# Nanobody variants against a Dabb family protein

The target was a Dabb family protein from Mycobacteriales.

Target sequence: TSHTPPPARHQGAPSPAGYAEPARIYRALLVAVDPRTDPAQVATFESETAAMPDYIHTIGASQLSRDDSGSGWTHVWEQEFTDLDGLTGPYMTHPYHWAHIDRWFDPERGSKIVTRLCHSFGALAWPVLPAT

Starting nanobody, numbered sequentially rather than by an antibody scheme: QVQLQESGGGLVQAGGSLRLSCAASGSTFLILLMGWYRQAPGKEREFVAGINRGGITKYADSVKGRFTISRDNDTVYLQMNSLKPEDTAVYYCAAGYSDFGFPSGFMDYWGQGTQVTVSS

The two are predicted to dock like this:
Amino acid sequence: TSHTPPPARHQGAPSPAGYAEPARIYRALLVAVDPRTDPAQVATFESETAAMPDYIHTIGASQLSRDDSGSGWTHVWEQEFTDLDGLTGPYMTHPYHWAHIDRWFDPERGSKIVTRLCHSFGALAWPVLPAT
Amino acid sequence: QVQLQESGGGLVQAGGSLRLSCAASGSTFLILLMGWYRQAPGKEREFVAGINRGGITKYADSVKGRFTISRDNDTVYLQMNSLKPEDTAVYYCAAGYSDFGFPSGFMDYWGQGTQVTVSS
């Protein structure tokens, strides 16, 4: 069948003796891009977003997919981080993040195309996304 | 179920200072973005300042150099110096799970607001 989530591991639980497994942080974003946006701008947004792990190495996996379901959301963006520090430190402070990604979301940057955003988080025992 | 509790508003003379505080409680997810917005009578709500969990800040041009945002976990502060009558507004705390769109309406939760009045 399509997707089977991994068995849950409680946050903070140590790995079995002799092995260390980092906690995984999973995040999913539902993104609505303004449908009037020039397709070339949408493609650039998608390309810059997909390239994020090339610059921010604490991103363990990242996947941006189009949603054609008619829900009003245009994209689903899923990310995994090896631990919380990787998300709250290098990811949140990286120049690529605020120079190349924030501009699509920030009305004061002039290039905003995202009109709605919705988030969720989870903790995982192991990865669920393909490696980037 | 996240609740945002603002405090620190009040009446102050032009040139004075105020410090606003806002604490978030009840979140089951990590709050990545916190910020302040304001709305003067008859005007639209406008962004004032924002801070993400990594410490990156953003300010509206009208307050840059006079206001300082800071954060301790899920509590955000706004130090307002050199206040002007045009800073008079209801100030709203906002919090979100987003790391994007600092000043935008991507905030998930909003406080009830605290009045700041700057007299000449």

Every structure and binding outcome here was predicted from a modelled interface, and none was measured.

## Asp108Pro

Binder Asp108, in CDR3, only grazed target His119. The Asp108Pro mutant was predicted to bind far less avidly than the starting design, which remained the running best. No reliable pose emerged. So marginal a contact did not explain the loss, but proline may have distorted the loop's backbone.

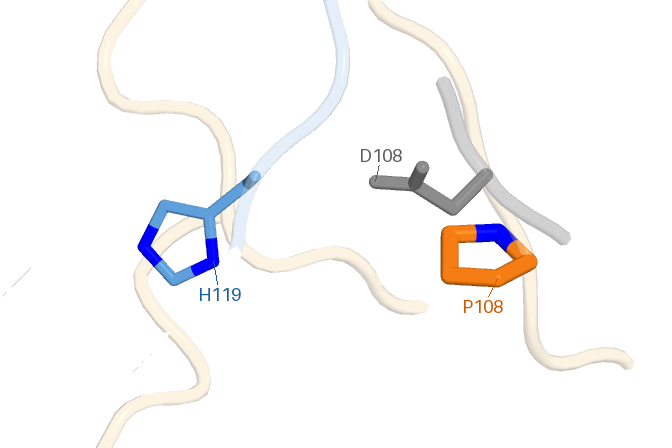
Asp108Pro beside target His119, with the old side chain gray, the new one orange and the target's residues blue. These views use one predicted model apiece and draw its polar contacts as dashes; some don't hold up in repeat predictions, and the text doesn't count them.

## Ser98Phe

Ser98, in CDR3, lay against target His119 and hydrogen-bonded to it. When Ser98Phe was introduced, predicted binding weakened, and the swap was dropped. The variant could not be placed with confidence; a rigid aromatic ring may have been too bulky here.

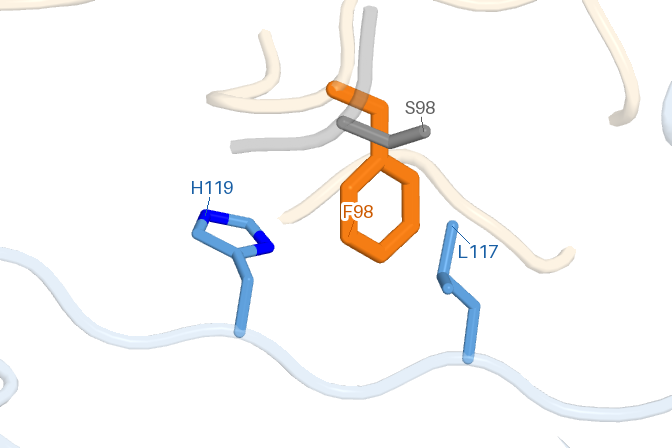
Ser98Phe with target Leu117 and His119.

## Asp99Tyr

Asp99, in CDR3, formed a salt bridge with target Arg27, hydrogen-bonded to Tyr91 and His97, and touched Met92. In the computational screen, Asp99Tyr was predicted to weaken binding greatly and was set aside. Its pose was uncertain, but a large neutral ring probably could not replace a compact carboxylate serving several polar partners.

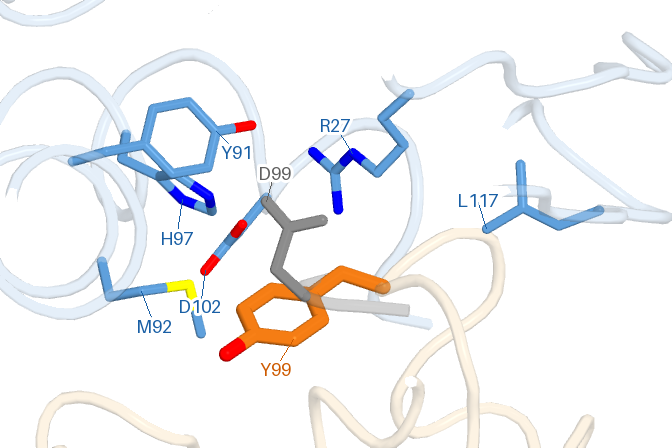
Asp99Tyr laid onto the earlier pose, with target Arg27, Tyr91, Met92 and His97.

## Leu32Val/Gly54Asn

Leu32, in CDR1, rested on target Met92 and Phe121, while Gly54, in CDR2, brushed target Thr88, Met92 and Thr93. The double mutant was expected to bind less avidly than the running best and was not kept. It gave no trustworthy pose. Valine's shorter reach or a side chain replacing glycine could each have been responsible.

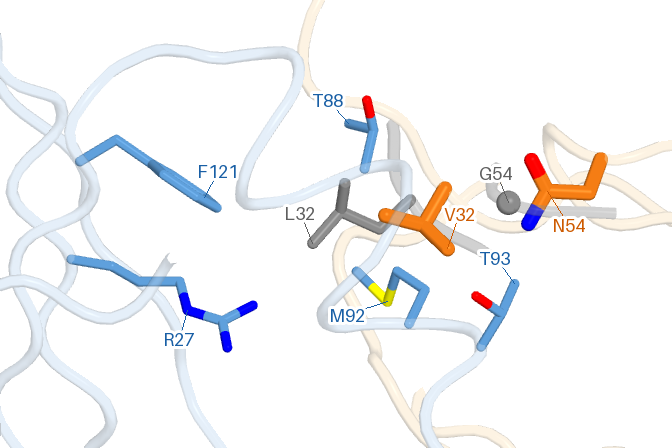
Leu32Val/Gly54Asn with target Thr88, Met92, Thr93 and Phe121.

## Pro103Asp/Phe106Trp

In CDR3, Pro103 touched target Pro107 and Glu108, and Phe106 lay against target Phe105, Lys112 and Val114 through Leu117. With both swaps introduced, predicted binding improved, and this variant became the running best. Asp103 formed a salt bridge with target Lys112. Trp106 kept the old packing and added a hydrogen bond to the backbone of target Phe105, something an indole NH can do and a phenyl ring cannot. Either gain could have helped.

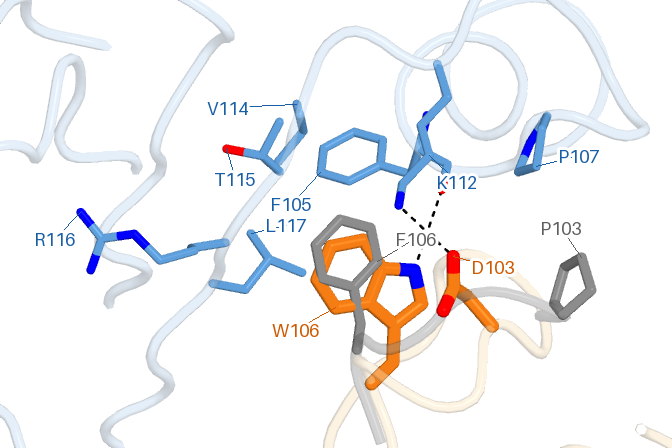
Pro103Asp/Phe106Trp with target Phe105, Pro107, Lys112 and Val114 through Leu117.

## Trp106Phe/Met107Leu

Binder Trp106 held that backbone hydrogen bond, while its CDR3 neighbour Met107 had no lasting target contact. Trp106Phe/Met107Leu was predicted to weaken binding and was discarded. Phe106 lost the bond and the contact with target Thr115, and Leu107 stayed unengaged. This suggested that the tryptophan mattered, although the reversion was not tested alone.

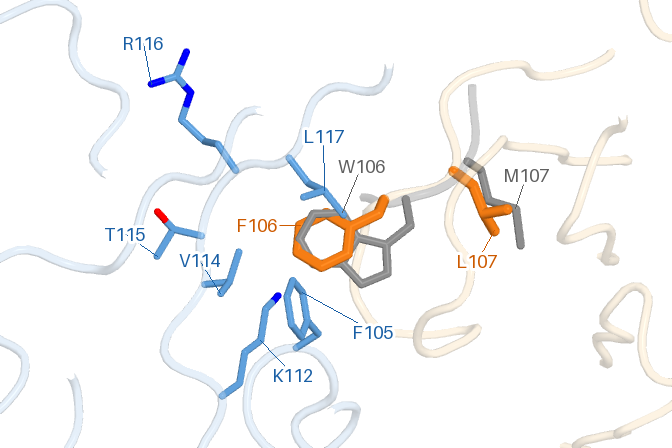
Trp106Phe/Met107Leu with target Phe105, Lys112 and Val114 through Leu117.

## Leu30Met/Lys58Arg

In the running best, CDR1 Leu30 touched target Phe121, and CDR2 Lys58 paired with target Glu108. The Leu30Met/Lys58Arg mutant was predicted to bind more avidly, and both swaps were carried forward. Met30 reached target Ile25 and Leu87 as well as Phe121, a hydrophobic patch plausibly suited to its flexible chain. Arg58 formed a salt bridge with target Asp106 and lay against Glu108, though near the like-charged Arg109. Their contributions could not be separated.

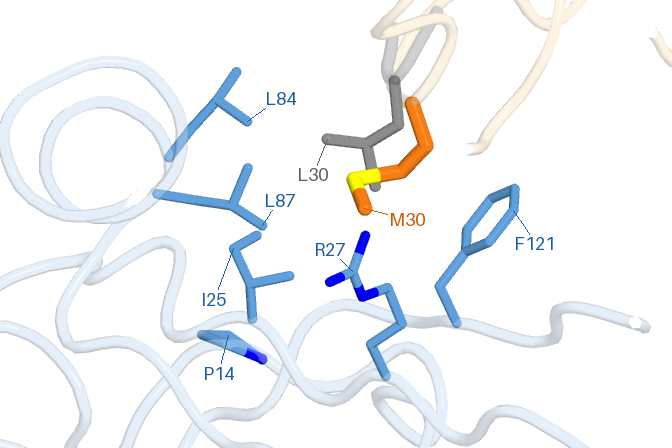
Leu30Met with target Ile25, Leu84, Leu87 and Phe121.

## Arg53Glu/Ile56Val

In CDR2, Arg53 leaned on target Thr88 and Met92, whereas Ile56 made no consistent contact. When these swaps were introduced, predicted binding fell sharply, and the running best stood. Glu53 kept only target Thr88, and Val56 remained free. The pose shifted: binder Met30 lost target Phe121, and binder Leu32 lost target Leu87 and Met92, although CDR1 found other contacts. The charge reversal was a plausible cause but was not isolated.

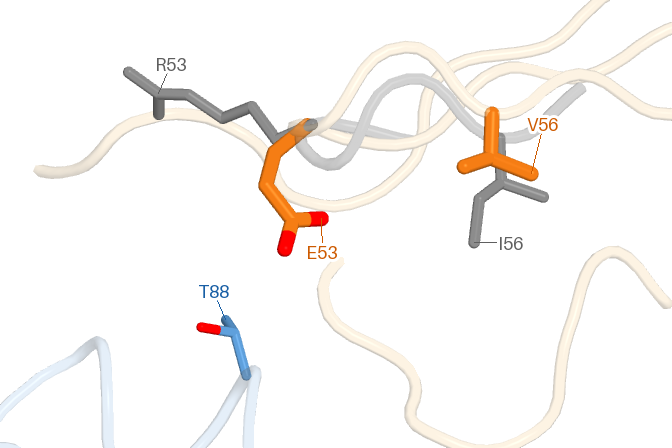
Arg53Glu/Ile56Val with target Thr88, the old binder laid onto the new pose.

## Gly54Thr

Binder Gly54 skimmed target Thr88, Met92 and Thr93. The screen predicted that Gly54Thr would weaken binding greatly, so glycine stayed. Thr54 found no stable partner, although the backbone of binder Tyr97 gained a hydrogen bond to target Arg27. The contacts did not explain the loss. CDR2 may have needed glycine's backbone freedom, which would also fit the earlier variant containing Gly54Asn.

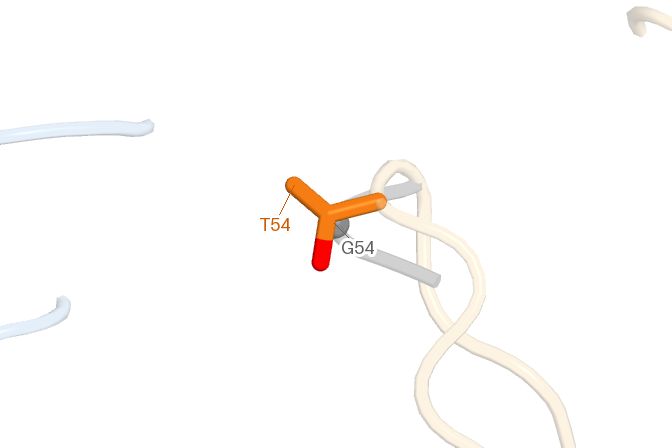
Gly54Thr, with the old binder laid onto the new pose and no target residue near enough to draw.

## Arg58Tyr/Ser98Ile

Binder Arg58 paired with target Asp106 near Glu108 and Arg109, while binder Ser98 now only grazed target Leu117 and His119. The double mutant was expected to bind about as well as the running best and was not adopted. Tyr58 lay on target Arg109 with no salt bridge, and Ile98 settled against target Leu117 and His119. Elsewhere, CDR2 and CDR3 gained contacts while CDR1 lost some, so the changes may have cancelled.

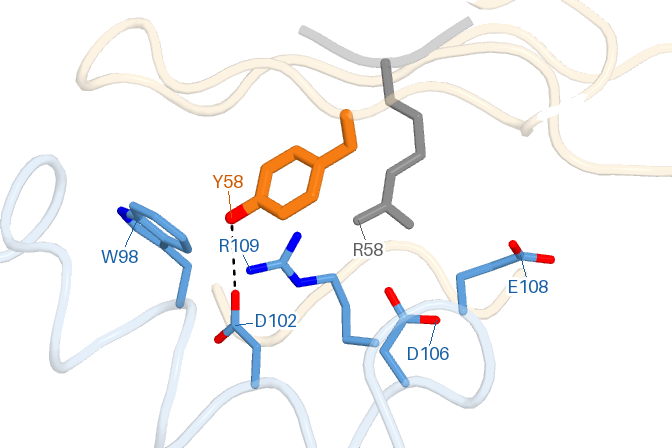
Arg58Tyr with target Asp106, Glu108 and Arg109.

## Phe29Tyr

Phe29, in CDR1, sat against target Ile25, Leu84 and Phe121. When Phe29Tyr was introduced, modelled binding improved, giving a new running best. Tyr29 kept target Leu84 and Phe121 and exchanged Ile25 for Ser15 and Pro16, while binder Met30 gained target Arg27. Tyrosine probably preserved the aromatic packing while offering a hydroxyl to the nearby target backbone.

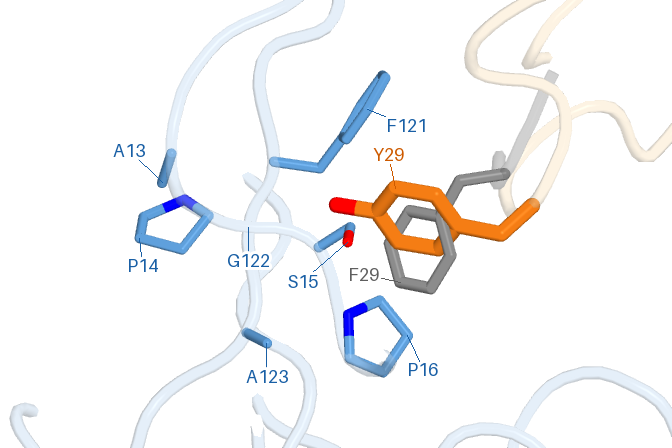
Phe29Tyr with target Pro14, Ser15, Pro16 and Phe121.

## Asn52Phe

Asn52, in CDR2, touched target Met92. Asn52Phe was predicted to weaken binding severely and was dropped. Phe52 still reached that methionine, but binder Met30, Arg53 and Arg58 lost packing against target Arg27, Met92 and Glu108, respectively. The larger ring apparently disturbed the surrounding fit without adding a partner.

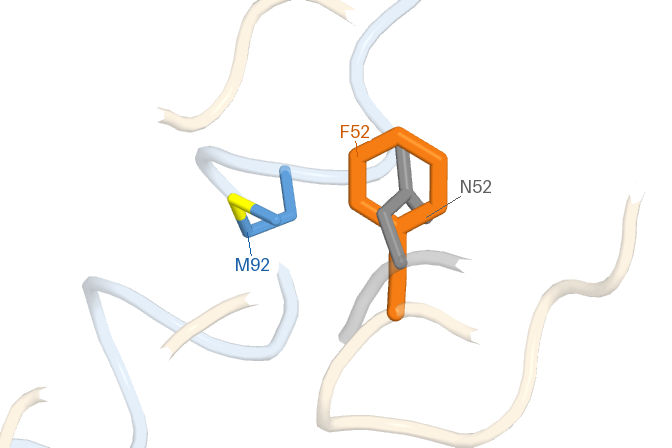
Asn52Phe with target Met92.

## Phe100Leu

Phe100, in CDR3, nestled among target Leu29, Trp77, His97, Ile101, Phe105 and Leu117. The Phe100Leu mutant was predicted to bind less avidly than the running best, so phenylalanine stayed. Leu100 reached only target Phe105, and binder Asp99 lost its hydrogen bond to target Tyr91. Leucine was likely too small to fill this largely hydrophobic pocket.

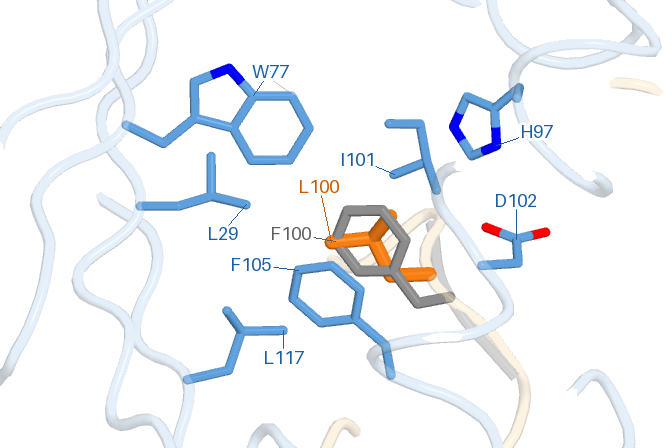
Phe100Leu with target Leu29, Trp77, His97, Ile101, Phe105 and Leu117.

## Gly105Asp

Gly105, in CDR3, had no persistent target contact. With Gly105Asp introduced, predicted binding improved, and the swap joined the running best. Asp105 formed a salt bridge with target Lys112, and binder Asp103 gained packing against that lysine and target Pro107. The added carboxylate probably helped by complementing the positive charge on this target loop.

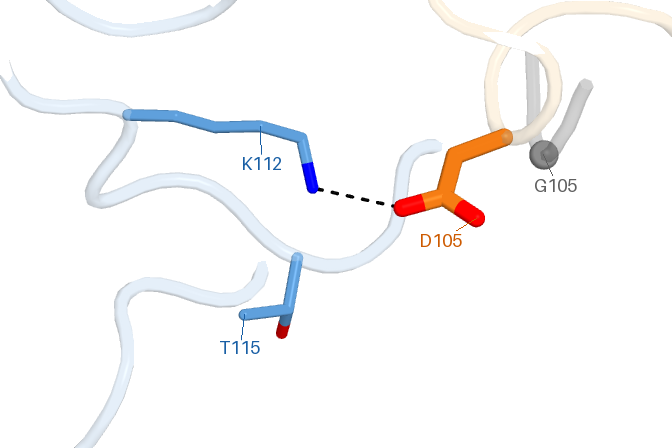
Gly105Asp with target Lys112 and Thr115.

## Met107Phe

Met107, in CDR3, did not steadily engage the target. In the screen, Met107Phe was predicted to leave binding essentially unchanged and was not retained. Phe107 found no partner either, which likely explained the tolerance.

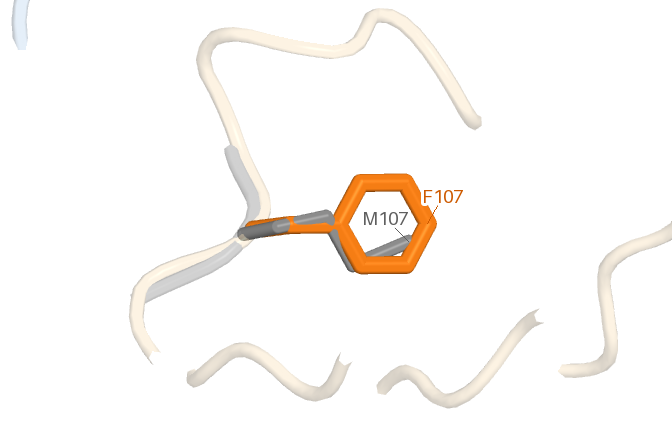
Met107Phe, with no target residue near enough to draw.

## Ile56His

Ile56, in CDR2, lacked a stable contact in the running best. The Ile56His mutant was expected to bind much as the running best did, and isoleucine stayed. His56 only brushed target Met92, Thr93 and Trp98, probably too lightly to matter.

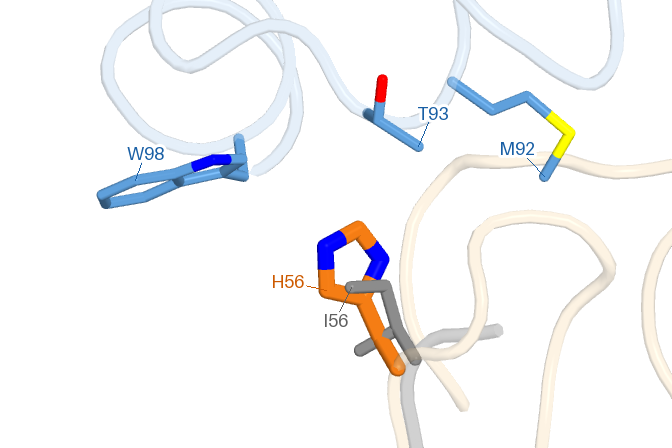
Ile56His with target Met92, Thr93 and Trp98.

## Phe29Tyr/Leu30Met/Lys58Arg/Pro103Asp/Gly105Asp/Phe106Trp

The overall best design carried these six swaps: QVQLQESGGGLVQAGGSLRLSCAASGSTYMILLMGWYRQAPGKEREFVAGINRGGITRYADSVKGRFTISRDNDTVYLQMNSLKPEDTAVYYCAAGYSDFGFDSDWMDYWGQGTQVTVSS

It was predicted to bind far more strongly than the start. Its interface was modelled with confidence and included a hydrogen bond from binder Tyr29 to the backbone of target Pro14.

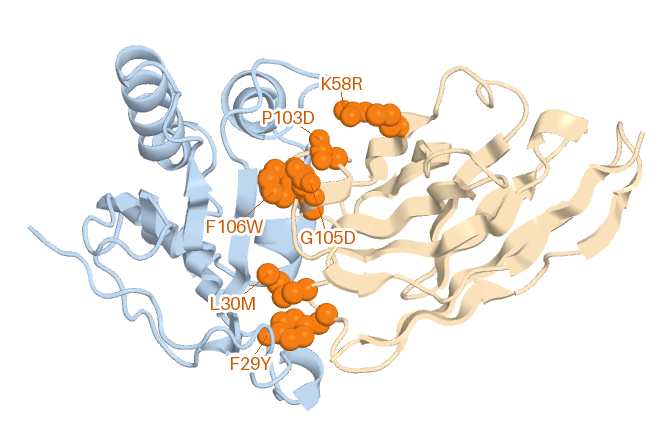
The final complex, with the target pale blue, the binder pale orange and the changed side chains as orange spheres.

## What the predictions favored

The predictions favored a binder anchored by CDR3: a carboxylate at 99 for target Arg27, Tyr91 and His97, and an aromatic ring at 100 for the neighbouring pocket. They also favored aspartate at 105 facing target Lys112 and, introduced together, aspartate at 103 and a hydrogen-bonding tryptophan at 106.

In CDR1, the preferred set was tyrosine at 29, methionine at 30 and leucine at 32, covering the hydrophobic surface around target Phe121, Leu87 and Met92. Met30 was only tested alongside Arg58, which paired with target Asp106 but was replaceable in one double variant. Binder positions 56 and 107 offered little to gain.

The changes to avoid were proline at binder position 108, bulky rings at 52, 98 or 99, a smaller side chain at 100, and replacement of Gly54. On the weaker evidence of paired swaps, the predictions also disfavored an acid at 53 and a shorter side chain at 32.